The target is a DUF1330 domain-containing protein from Myxococcia, and the sequence shown may be just one domain of it. The binder is a nanobody (VHH), numbered sequentially along its chain rather than by an antibody scheme.

Target sequence: MPTYLSAIITVKNPEKLKEYISQVPATMAPFGATLVFRGKVHTVLNGEEKHHIEAVFSFESAAKIEAWYQSDAYQSLIPVRDEGANMTISILEGF

Starting nanobody: QVQLQESGGGLVQAGGSLRLSCAASGNTDSINAMGWYRQAPGKEREFVAAISLVGKAYYADSVKGRFTISRDNAKNTVYLQMNSLKPEDTAVYYCASDYGDYWGQGTQVTVSS

This is the structural model for those sequences.
């Protein structure tokens, strides 16, 4: 079963968000993440839009995602993350 | 749109040192992280080291204290200094960018006992 990390992003401070995004890839490298996509919401076809950006990463397992999230490397980025954006970050299992 | 080229591999005796280089060319403004992975015959590719655009480095436990990653942003080049080499470090070493978006062709490192 494929395992994904999903981020739903509402931008607060674009410069701080850019700072966060530029540092995330190195924190994920030990855990084998692959970017599936990142995109801005262009048009809402149905429902209520409350976010600006969606990103999805593929990992080998949920345990890898949890280990990455709890790593000192990623945890050190949380202050700049929270200055830059409101994020909902989820582990998804494909079906 | 990004090309990665490794160099510096070779044959070295156990306890020796090698320095690998990886030069990035093409649309390099999109690169944030660069790193090294290795694959020994019959084994899965494994993470070795990565370095962020701001110079923060991360290492696999198996190489920590022996290997050092660094980067020269002006040259779009990362380096892996490998000291105290062991036979189990024998592998093809690959340079990669960000989330594995781009990969080099690999360079062979062979550590003889």
């Amino acid at each position: 079963m494929p395992t994904y990390l999903s981020a739903i992003i509402t931008v607060k401070n674009p410069e701080k968000l850019k700072e966060y995004i530029s540092q995330v890839p190195a924190t994920m490298a030990p855990f084998g993440a692959t970017l599936v996509f990142r995109g801005k919401v262009h048009t809402v076809l149905n429902g209520e839009e409350k976010h600006h950006i969606e990103a999805v990463f593929s990992f080998e397992s949920a345990a890898k995602i949890e280990a990455w999230y709890q790593s000192d490397a990623y945890q050190s980025l949380i202050p700049v993350r929270d200055e830059g954006a409101n994020m909902t970050i989820s582990i998804l299992e494909g079906f | 749109q990004v090309q990665l080229q490794e160099s510096g591999g070779g044959l070295v005796q156990a306890g020796g040192s090698l320095r690998l280089s990886c030069a990035a060319s093409g649309n390099t403004d999109s690169i944030n992280a660069m790193g090294w992975y290795r694959q020994a015959p019959g084994k899965e590719r494994e993470f070795v080291a990565a370095i962020s655009l701001v110079g923060k480095a991360y290492y696999a436990d198996s190489v920590k204290g022996r290997f050092t990653i660094s980067r020269d942003n002006a040259k779009n080049t990362v380096y892996l200094q490998m000291n105290s080499l062991k036979p189990e470090d024998t592998a093809v070493y690959y340079c990669a960018s960000d989330y594995g978006d781009y990969w080099g062709q690999g360079t062979q490192v062979t550590v003889s006992s």

The site includes a helical stretch of the target from I21 to P30, the loop residues G32 and A33, the strand residues T34, L35, R38 and F57, and the helical residues A73 and S76. All structures and binding effects here are predictions, drawn from evaluating modelled interfaces rather than from measurement. Each trial alters the working design, meaning the best one so far, and is compared with it.

What happens in trial 1, with V to D at position 54 and D to S at position 98? The binder's V54, in CDR2, rests against target Q23, and its D98, in CDR3, against target P25.

Result: The modelled interface deteriorates, so the starting design stays. S98 still meets P25, but D54 only grazes Q23. Binder Y58 gains target T27, while binder Y99 loses target T34. A charged group may suit position 54 less than a nonpolar one, though either mutation could be responsible.

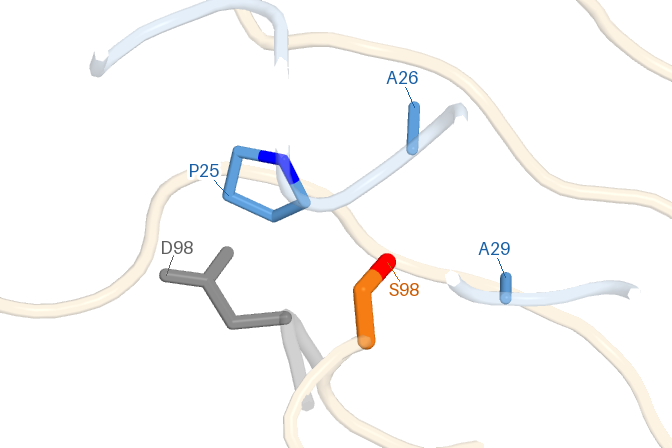
D to S at position 98 near target P25, A26 and A29, with the old side chain gray, the new one orange and the target's residues blue. The close-ups each come from a single predicted structure, whose polar contacts are dashed; a bond that most other predictions lack is treated as absent in the text.

Trial 2 combines S to D at position 30, A to G at 33, V to T at 54 and Y to F at 99. How does it fare? Binder S30 has no steady contact, binder A33 lies against target P25 and A26, and V54 meets Q23. Y99 nestles among target P25, M28, T34, L35 and F57.

Result: The calculation strongly disfavors the set and cannot place the nanobody reliably. Losing the methyl group at 33 may remove a close fit against the helix, but no mutation can be singled out.

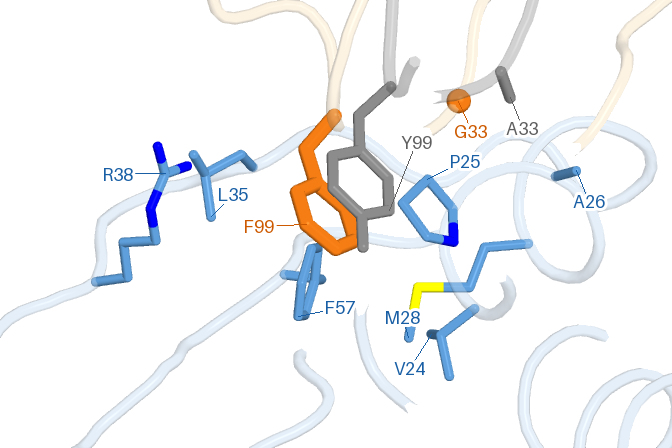
Y to F at 99 and A to G at 33, with target P25, A26, M28 and F57.

What about trial 3, with S to T at position 52, K to Q at 56, D to E at 98 and Y to N at 99? Binder S52 brushes target A26, K56 brushes Q23 and S76, D98 meets P25, and Y99 fills its largely nonpolar patch.

Result: The modelled interface deteriorates sharply, leaving no dependable binding arrangement. A small polar amide is plausibly a poor substitute for a ring among proline, methionine, leucine and phenylalanine, although the other mutations may contribute.

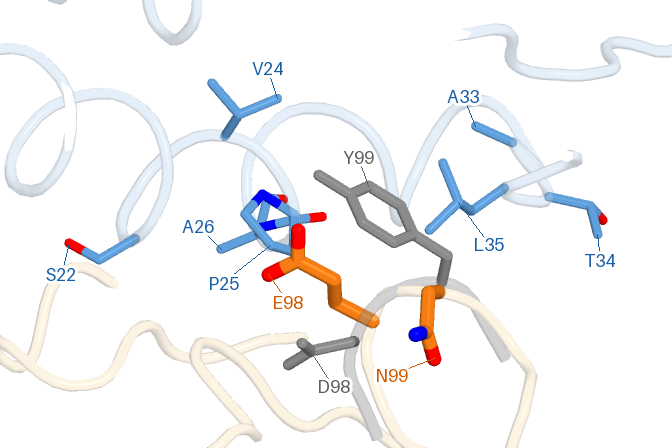
Y to N at 99 and D to E at 98, overlaid on the earlier pose near target P25, T34 and L35.

How does trial 4 go, with K to S at position 56 and Y to W at position 99? K56 lightly touches target Q23 and S76, while Y99 reaches from the helix to the strands.

Result: This pair is heavily disfavored by the calculation, and the nanobody's placement becomes uncertain. Tryptophan's double ring may be too bulky for the patch, but the loss of lysine is not tested separately.

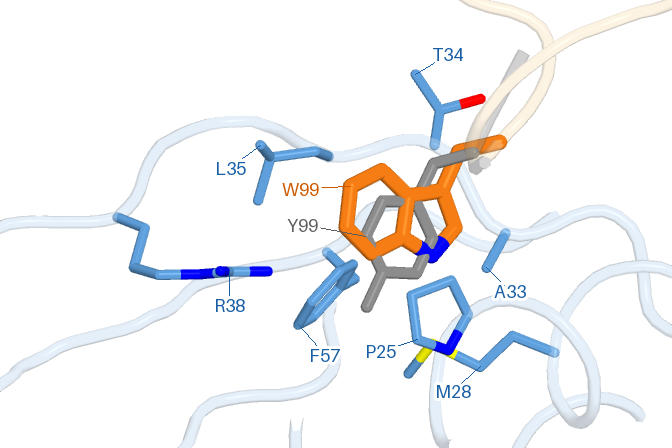
Y to W at 99, with target P25, M28, L35 and F57.

Trial 5 brings S to D at position 30, Y to F at 99, G to M at 100 and D to Q at 101. What follows? Of the old residues, only Y99 holds a steady contact, with target P25, M28, T34, L35 and F57.

Result: The modelled interface improves, and all four mutations enter the working design. F99 keeps the tyrosine's partners, M100 reaches target G32 and T34, Q101 grazes L35, and D30 stays free. Binder Y37, in the framework, gains a hydrogen bond to the backbone of target A29, while binder N32 picks up P25 and L53 picks up S22. Methionine's added surface is a plausible contributor, but the credit belongs to the group.

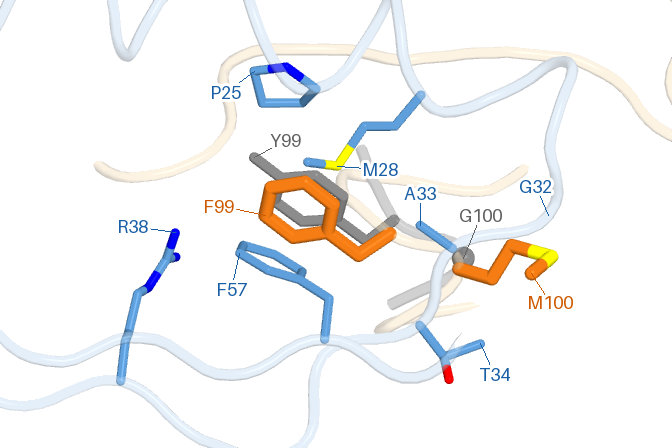
Y to F at 99 and G to M at 100, with target M28, G32, T34 and F57.

What comes of trial 6, with Y to I at position 58 and F to Y at position 99? Binder Y58 lies against target A26 and A73, and F99 occupies the patch around M28 and F57.

Result: The calculation favors the pair, and both are carried forward. Each new residue keeps its predecessor's partners, while binder N32 loses P25 and L53 loses S22. The contacts do not explain the gain, though a compact isoleucine may fit well against the alanines.

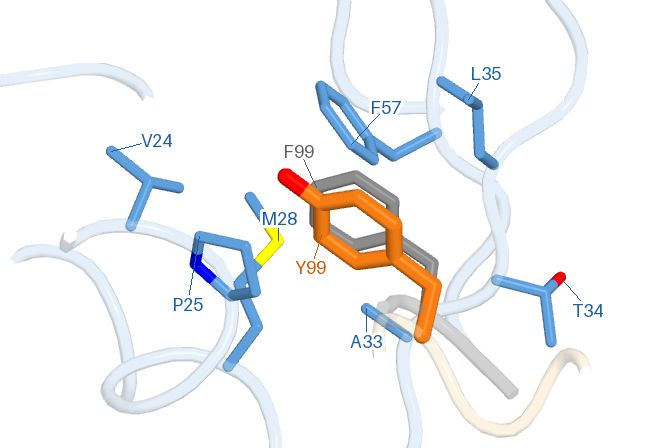
F to Y at 99, with target P25, M28, L35 and F57.

Trial 7 makes one mutation, D to S at position 30. What is its effect? Binder D30, in CDR1, has no steady partner on the target.

Result: The modelled interface is essentially unchanged, and D30 stays. Serine finds no partner either, suggesting that this position contributed little in trial 5.

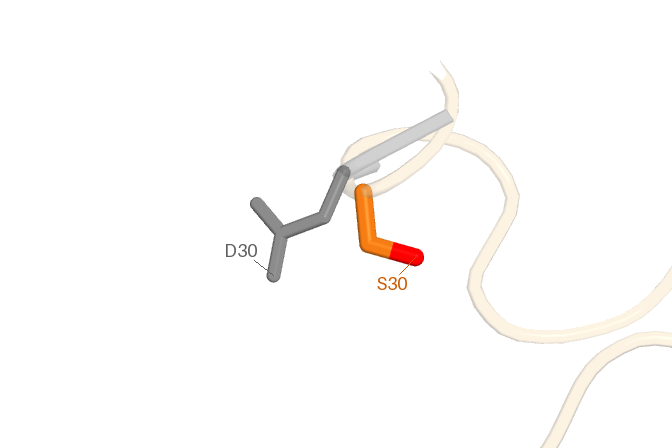
D to S at 30, with no target residue near enough to draw.

Where does trial 8 lead, with S to P at position 52, I to V at 58, D to S at 98 and Y to G at 99? S52 grazes target A26, I58 meets A26 and A73, D98 meets P25, and Y99 bridges helix and strands.

Result: The set is strongly disfavored by the calculation, with no trustworthy placement. Glycine leaves nothing to fill the tyrosine's space, and proline may distort CDR2. Either could account for the loss.

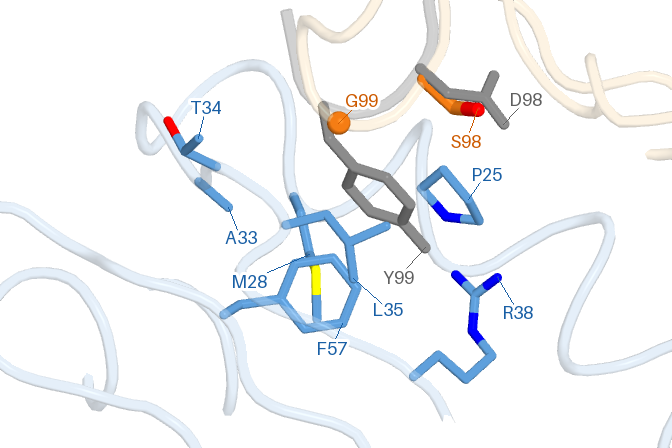
Y to G at 99 and D to S at 98, with target P25, M28, L35 and F57.

And trial 9, with S to K at position 52 and I to L at position 58? Binder S52 just reaches target A26, while I58 sits against A26 and A73.

Result: The modelled interface deteriorates badly, and no reliable arrangement emerges even with Y99 intact. A long, charged lysine may not fit so near the helix, or leucine's different branching may spoil the fit at 58.

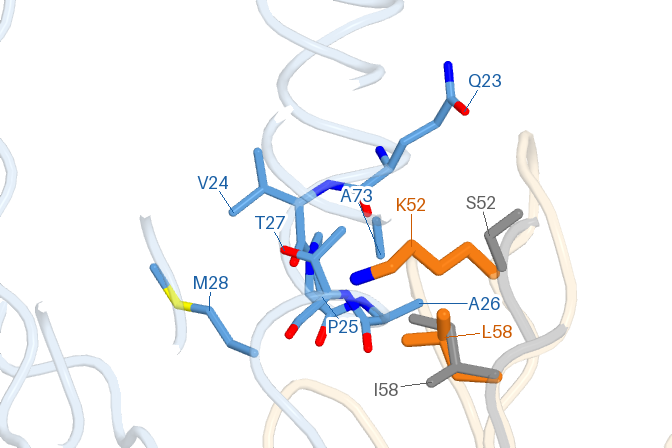
S to K at 52 and I to L at 58, overlaid on the earlier pose near target A26, T27 and A73.

What does V to L at position 54 do in trial 10? The valine rests against target Q23.

Result: The calculation shows no real preference, so V54 remains. L54 also meets Q23, while binder A50 gains target A26 and I58 gains T27. The position seems to tolerate a larger nonpolar side chain without benefiting from it.

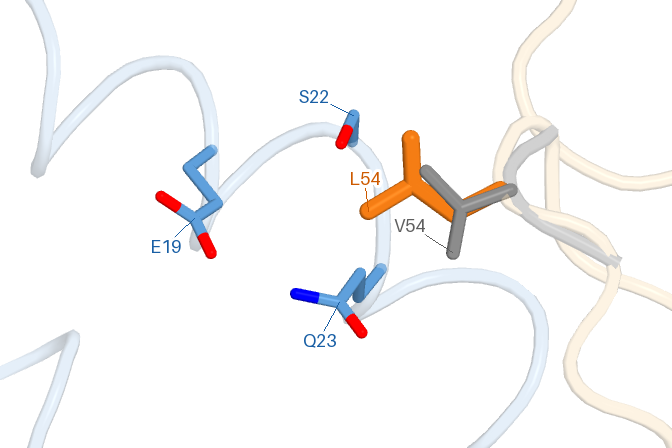
V to L at 54, with target E19, S22 and Q23.

Trial 11 joins K to I at position 56, I to Y at 58, Y to F at 99 and M to N at 100. How do they fare? In the working design, K56 hydrogen-bonds to target Q23, I58 meets A26 and A73, Y99 fills its patch, and M100 covers target G32.

Result: The modelled interface deteriorates. I56 only grazes Q23, and N100 only skims target G32, A33 and T34. Y58 and F99 keep the old partners, F99 adds a backbone-to-backbone hydrogen bond with L35, and binder N32 gains P25. These gains apparently cannot offset losing the lysine's bond and the methionine's contact while also undoing trial 6.

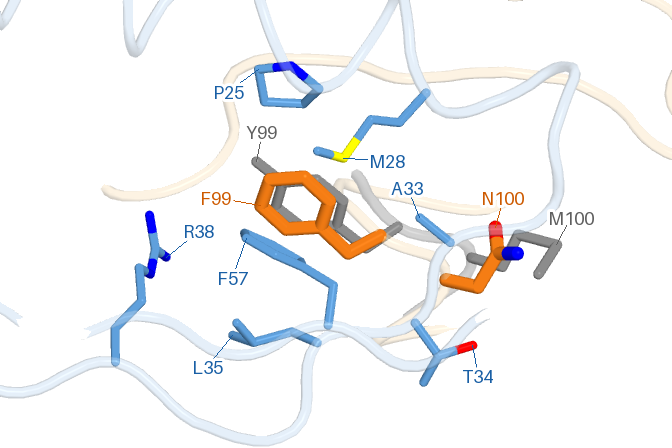
Y to F at 99 and M to N at 100, with target A33, T34, L35 and F57.

What happens in trial 12, with I to V at position 58 and Y to L at position 99? I58 touches target A26 and A73, and Y99 touches P25, M28, T34, L35 and F57.

Result: The calculation disfavors this by a wide margin. V58 trades A73 for target P30, and L99 trades L35 for target A29 and A33. Binder A50 and L53 gain contacts, but Y37 loses its hydrogen bond, D98 loses P25, and M100 loses G32. The smaller side chains seem to let the nanobody settle differently, so being nonpolar may not be enough.

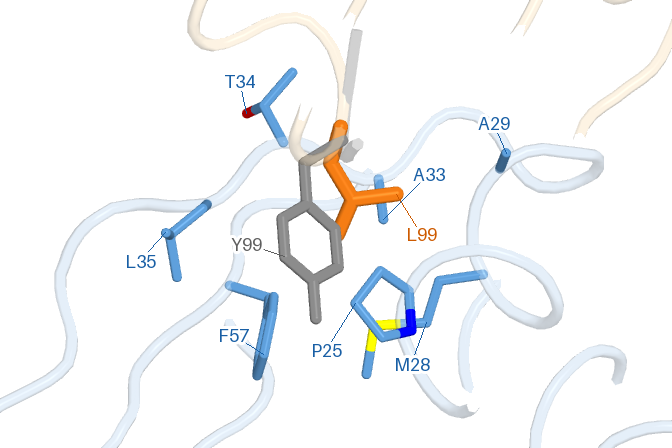
Y to L at 99, with target M28, A29, A33 and L35.

How does trial 13 turn out, with A to G at position 33 and Y to K at position 99? Binder A33 lies against target P25 and A26, and Y99 shares P25 while extending to the strands.

Result: The modelled interface deteriorates steeply, and the nanobody's position is left unresolved. Removing a methyl group and putting a charge in a nonpolar patch could each be costly.

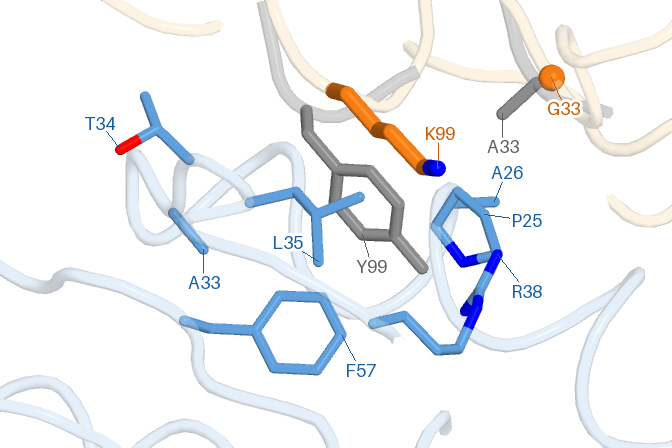
Y to K at 99 and A to G at 33, overlaid on the earlier pose near target P25, A26 and L35.

Trial 14 tries D to S at position 30, I to Y at 58, Y to F at 99 and M to T at 100. What follows? Binder D30 is free, I58 meets target A26 and A73, Y99 sits in its patch, and M100 meets G32.

Result: The combination is disfavored by the calculation. S30 stays free, Y58 adds T27, F99 keeps the same partners, and binder N32 and L53 regain P25 and S22. T100 merely brushes target A33 and T34. Since the mutation at 30 is neutral alone, the likelier causes are the shorter side chain at 100 and the reversal of trial 6.

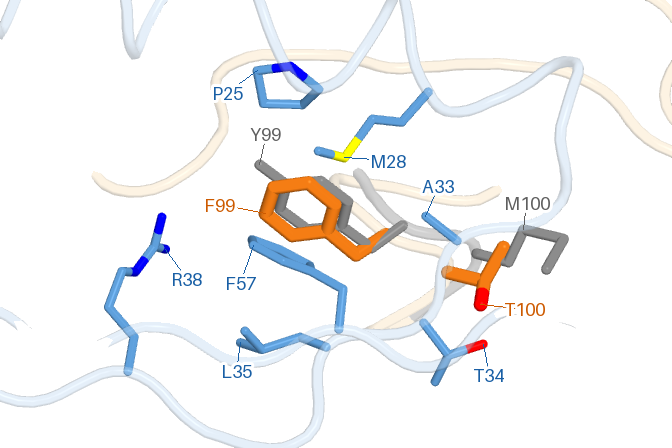
Y to F at 99 and M to T at 100, with target A33, T34, L35 and F57.

What of trial 15, with I to L at position 58 and Y to R at position 99? I58 rests on target A26 and A73, and Y99 spans P25, M28, T34, L35 and F57.

Result: The modelled interface suffers a large deterioration. R99 retains only L35, L58 exchanges A26 for target P30, and M100 loses G32, although binder N32 and L53 gain P25 and S22. Charged arginine appears unable to occupy the ring's space, though leucine may share the blame.

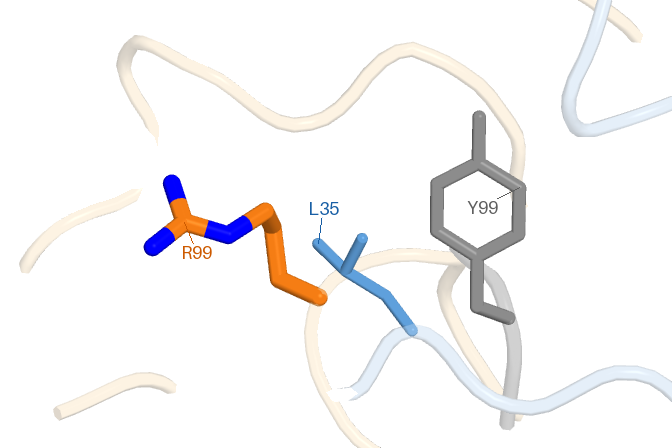
Y to R at 99 beside target L35, with the old binder overlaid on the new pose.

What does L to I at position 53 bring in trial 16? This CDR2 leucine has no steady target contact in the working design.

Result: The calculation favors it, and I53 joins the working design. The isoleucine settles against target S22, while I58 gives up A26. Branching nearer the backbone may present its nonpolar surface to the helix more consistently.

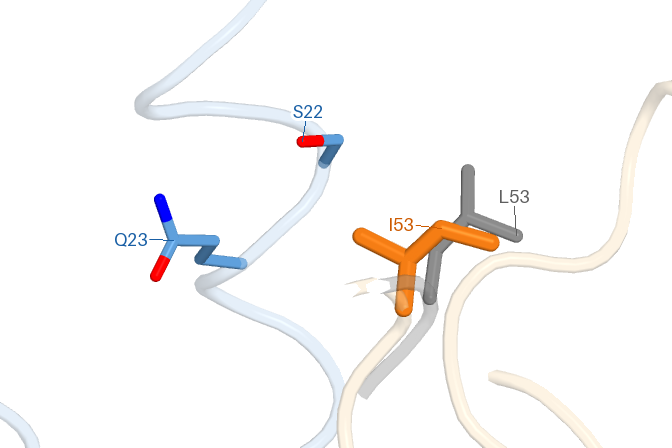
L to I at 53, with target S22 and Q23.

How about A to Y at position 33, in trial 17? Binder A33 sits against target P25 and A26.

Result: The modelled interface deteriorates greatly. Y33 keeps both partners and adds target A29, binder N32 gains P25, and I58 regains A26, but I53 loses S22. The large ring probably crowds a close approach to the helix, showing that extra contact need not mean a better fit.

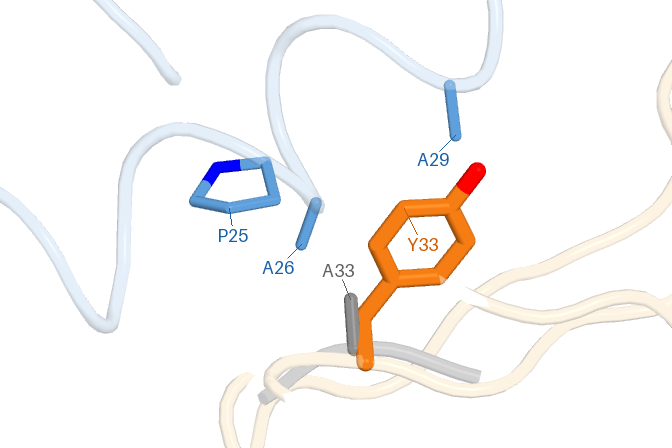
A to Y at 33, with target P25, A26 and A29.

Trial 18 pairs V to I at position 54 with I to T at position 58. What is the outcome? V54 meets target Q23, and I58 meets target A73.

Result: The pair is disfavored by the calculation and is not kept. I54 still meets Q23, but T58 leaves A73 and only grazes target P30. Because 54 tolerates leucine, the shorter, more polar threonine is the likelier cause, though it is not isolated.

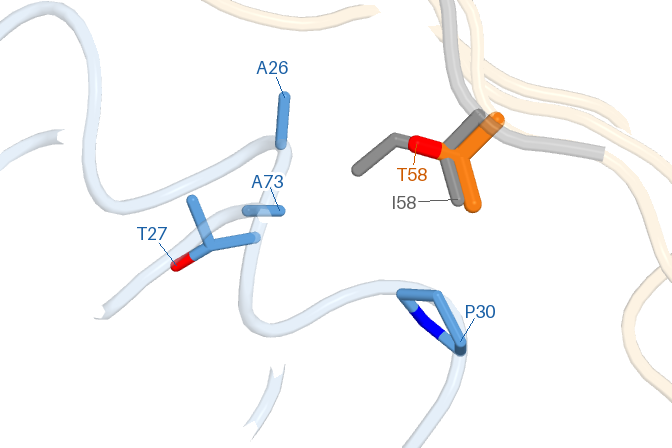
I to T at 58, with target A26, T27, P30 and A73.

The best design overall is the one from trial 16, strongly favored over the start and with a confidently predicted interface. It carries S to D at position 30, L to I at 53, Y to I at 58, G to M at 100 and D to Q at 101.

Final nanobody: QVQLQESGGGLVQAGGSLRLSCAASGNTDDINAMGWYRQAPGKEREFVAAISIVGKAIYADSVKGRFTISRDNAKNTVYLQMNSLKPEDTAVYYCASDYMQYWGQGTQVTVSS

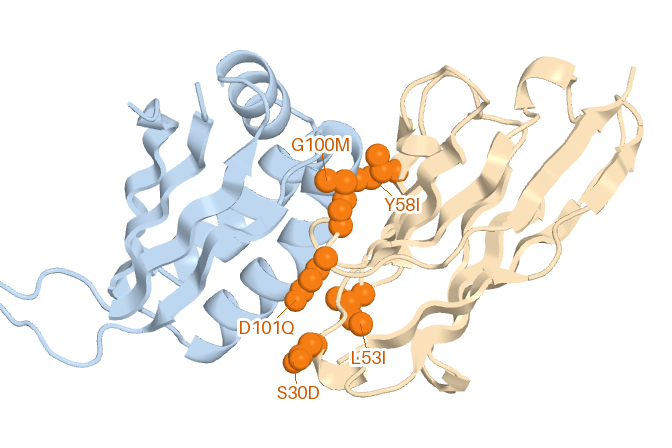
The final complex, with the target pale blue, the binder pale orange and side chains that differ from the start as orange spheres.

What does this target want from a binder? The predictions favor a single aromatic ring at binder position 99, tyrosine or phenylalanine, set among target P25, M28, T34, L35 and F57. Every variant with another residue there fares far worse, though each carries other mutations too. They also favor a small alanine at 33 against target P25 and A26, isoleucine at 53 against S22, and valine or leucine at 54 against Q23. Isoleucine at 58 against A73 and methionine at 100 against G32 belong to favored combinations.

Around these, binder N32 meets target S22 and D98 meets P25. In the framework, F47 lies against target A29 and P30, and Y37 hydrogen-bonds to the backbone of A29. Binder position 30 accepts serine or aspartate.

The predictions argue against a bulky ring at 33. Less directly, they discourage glycine there, replacing S52 or K56, short polar residues at 54 or 100, valine, leucine or threonine at 58, and charged, small, aliphatic or oversized side chains at 99.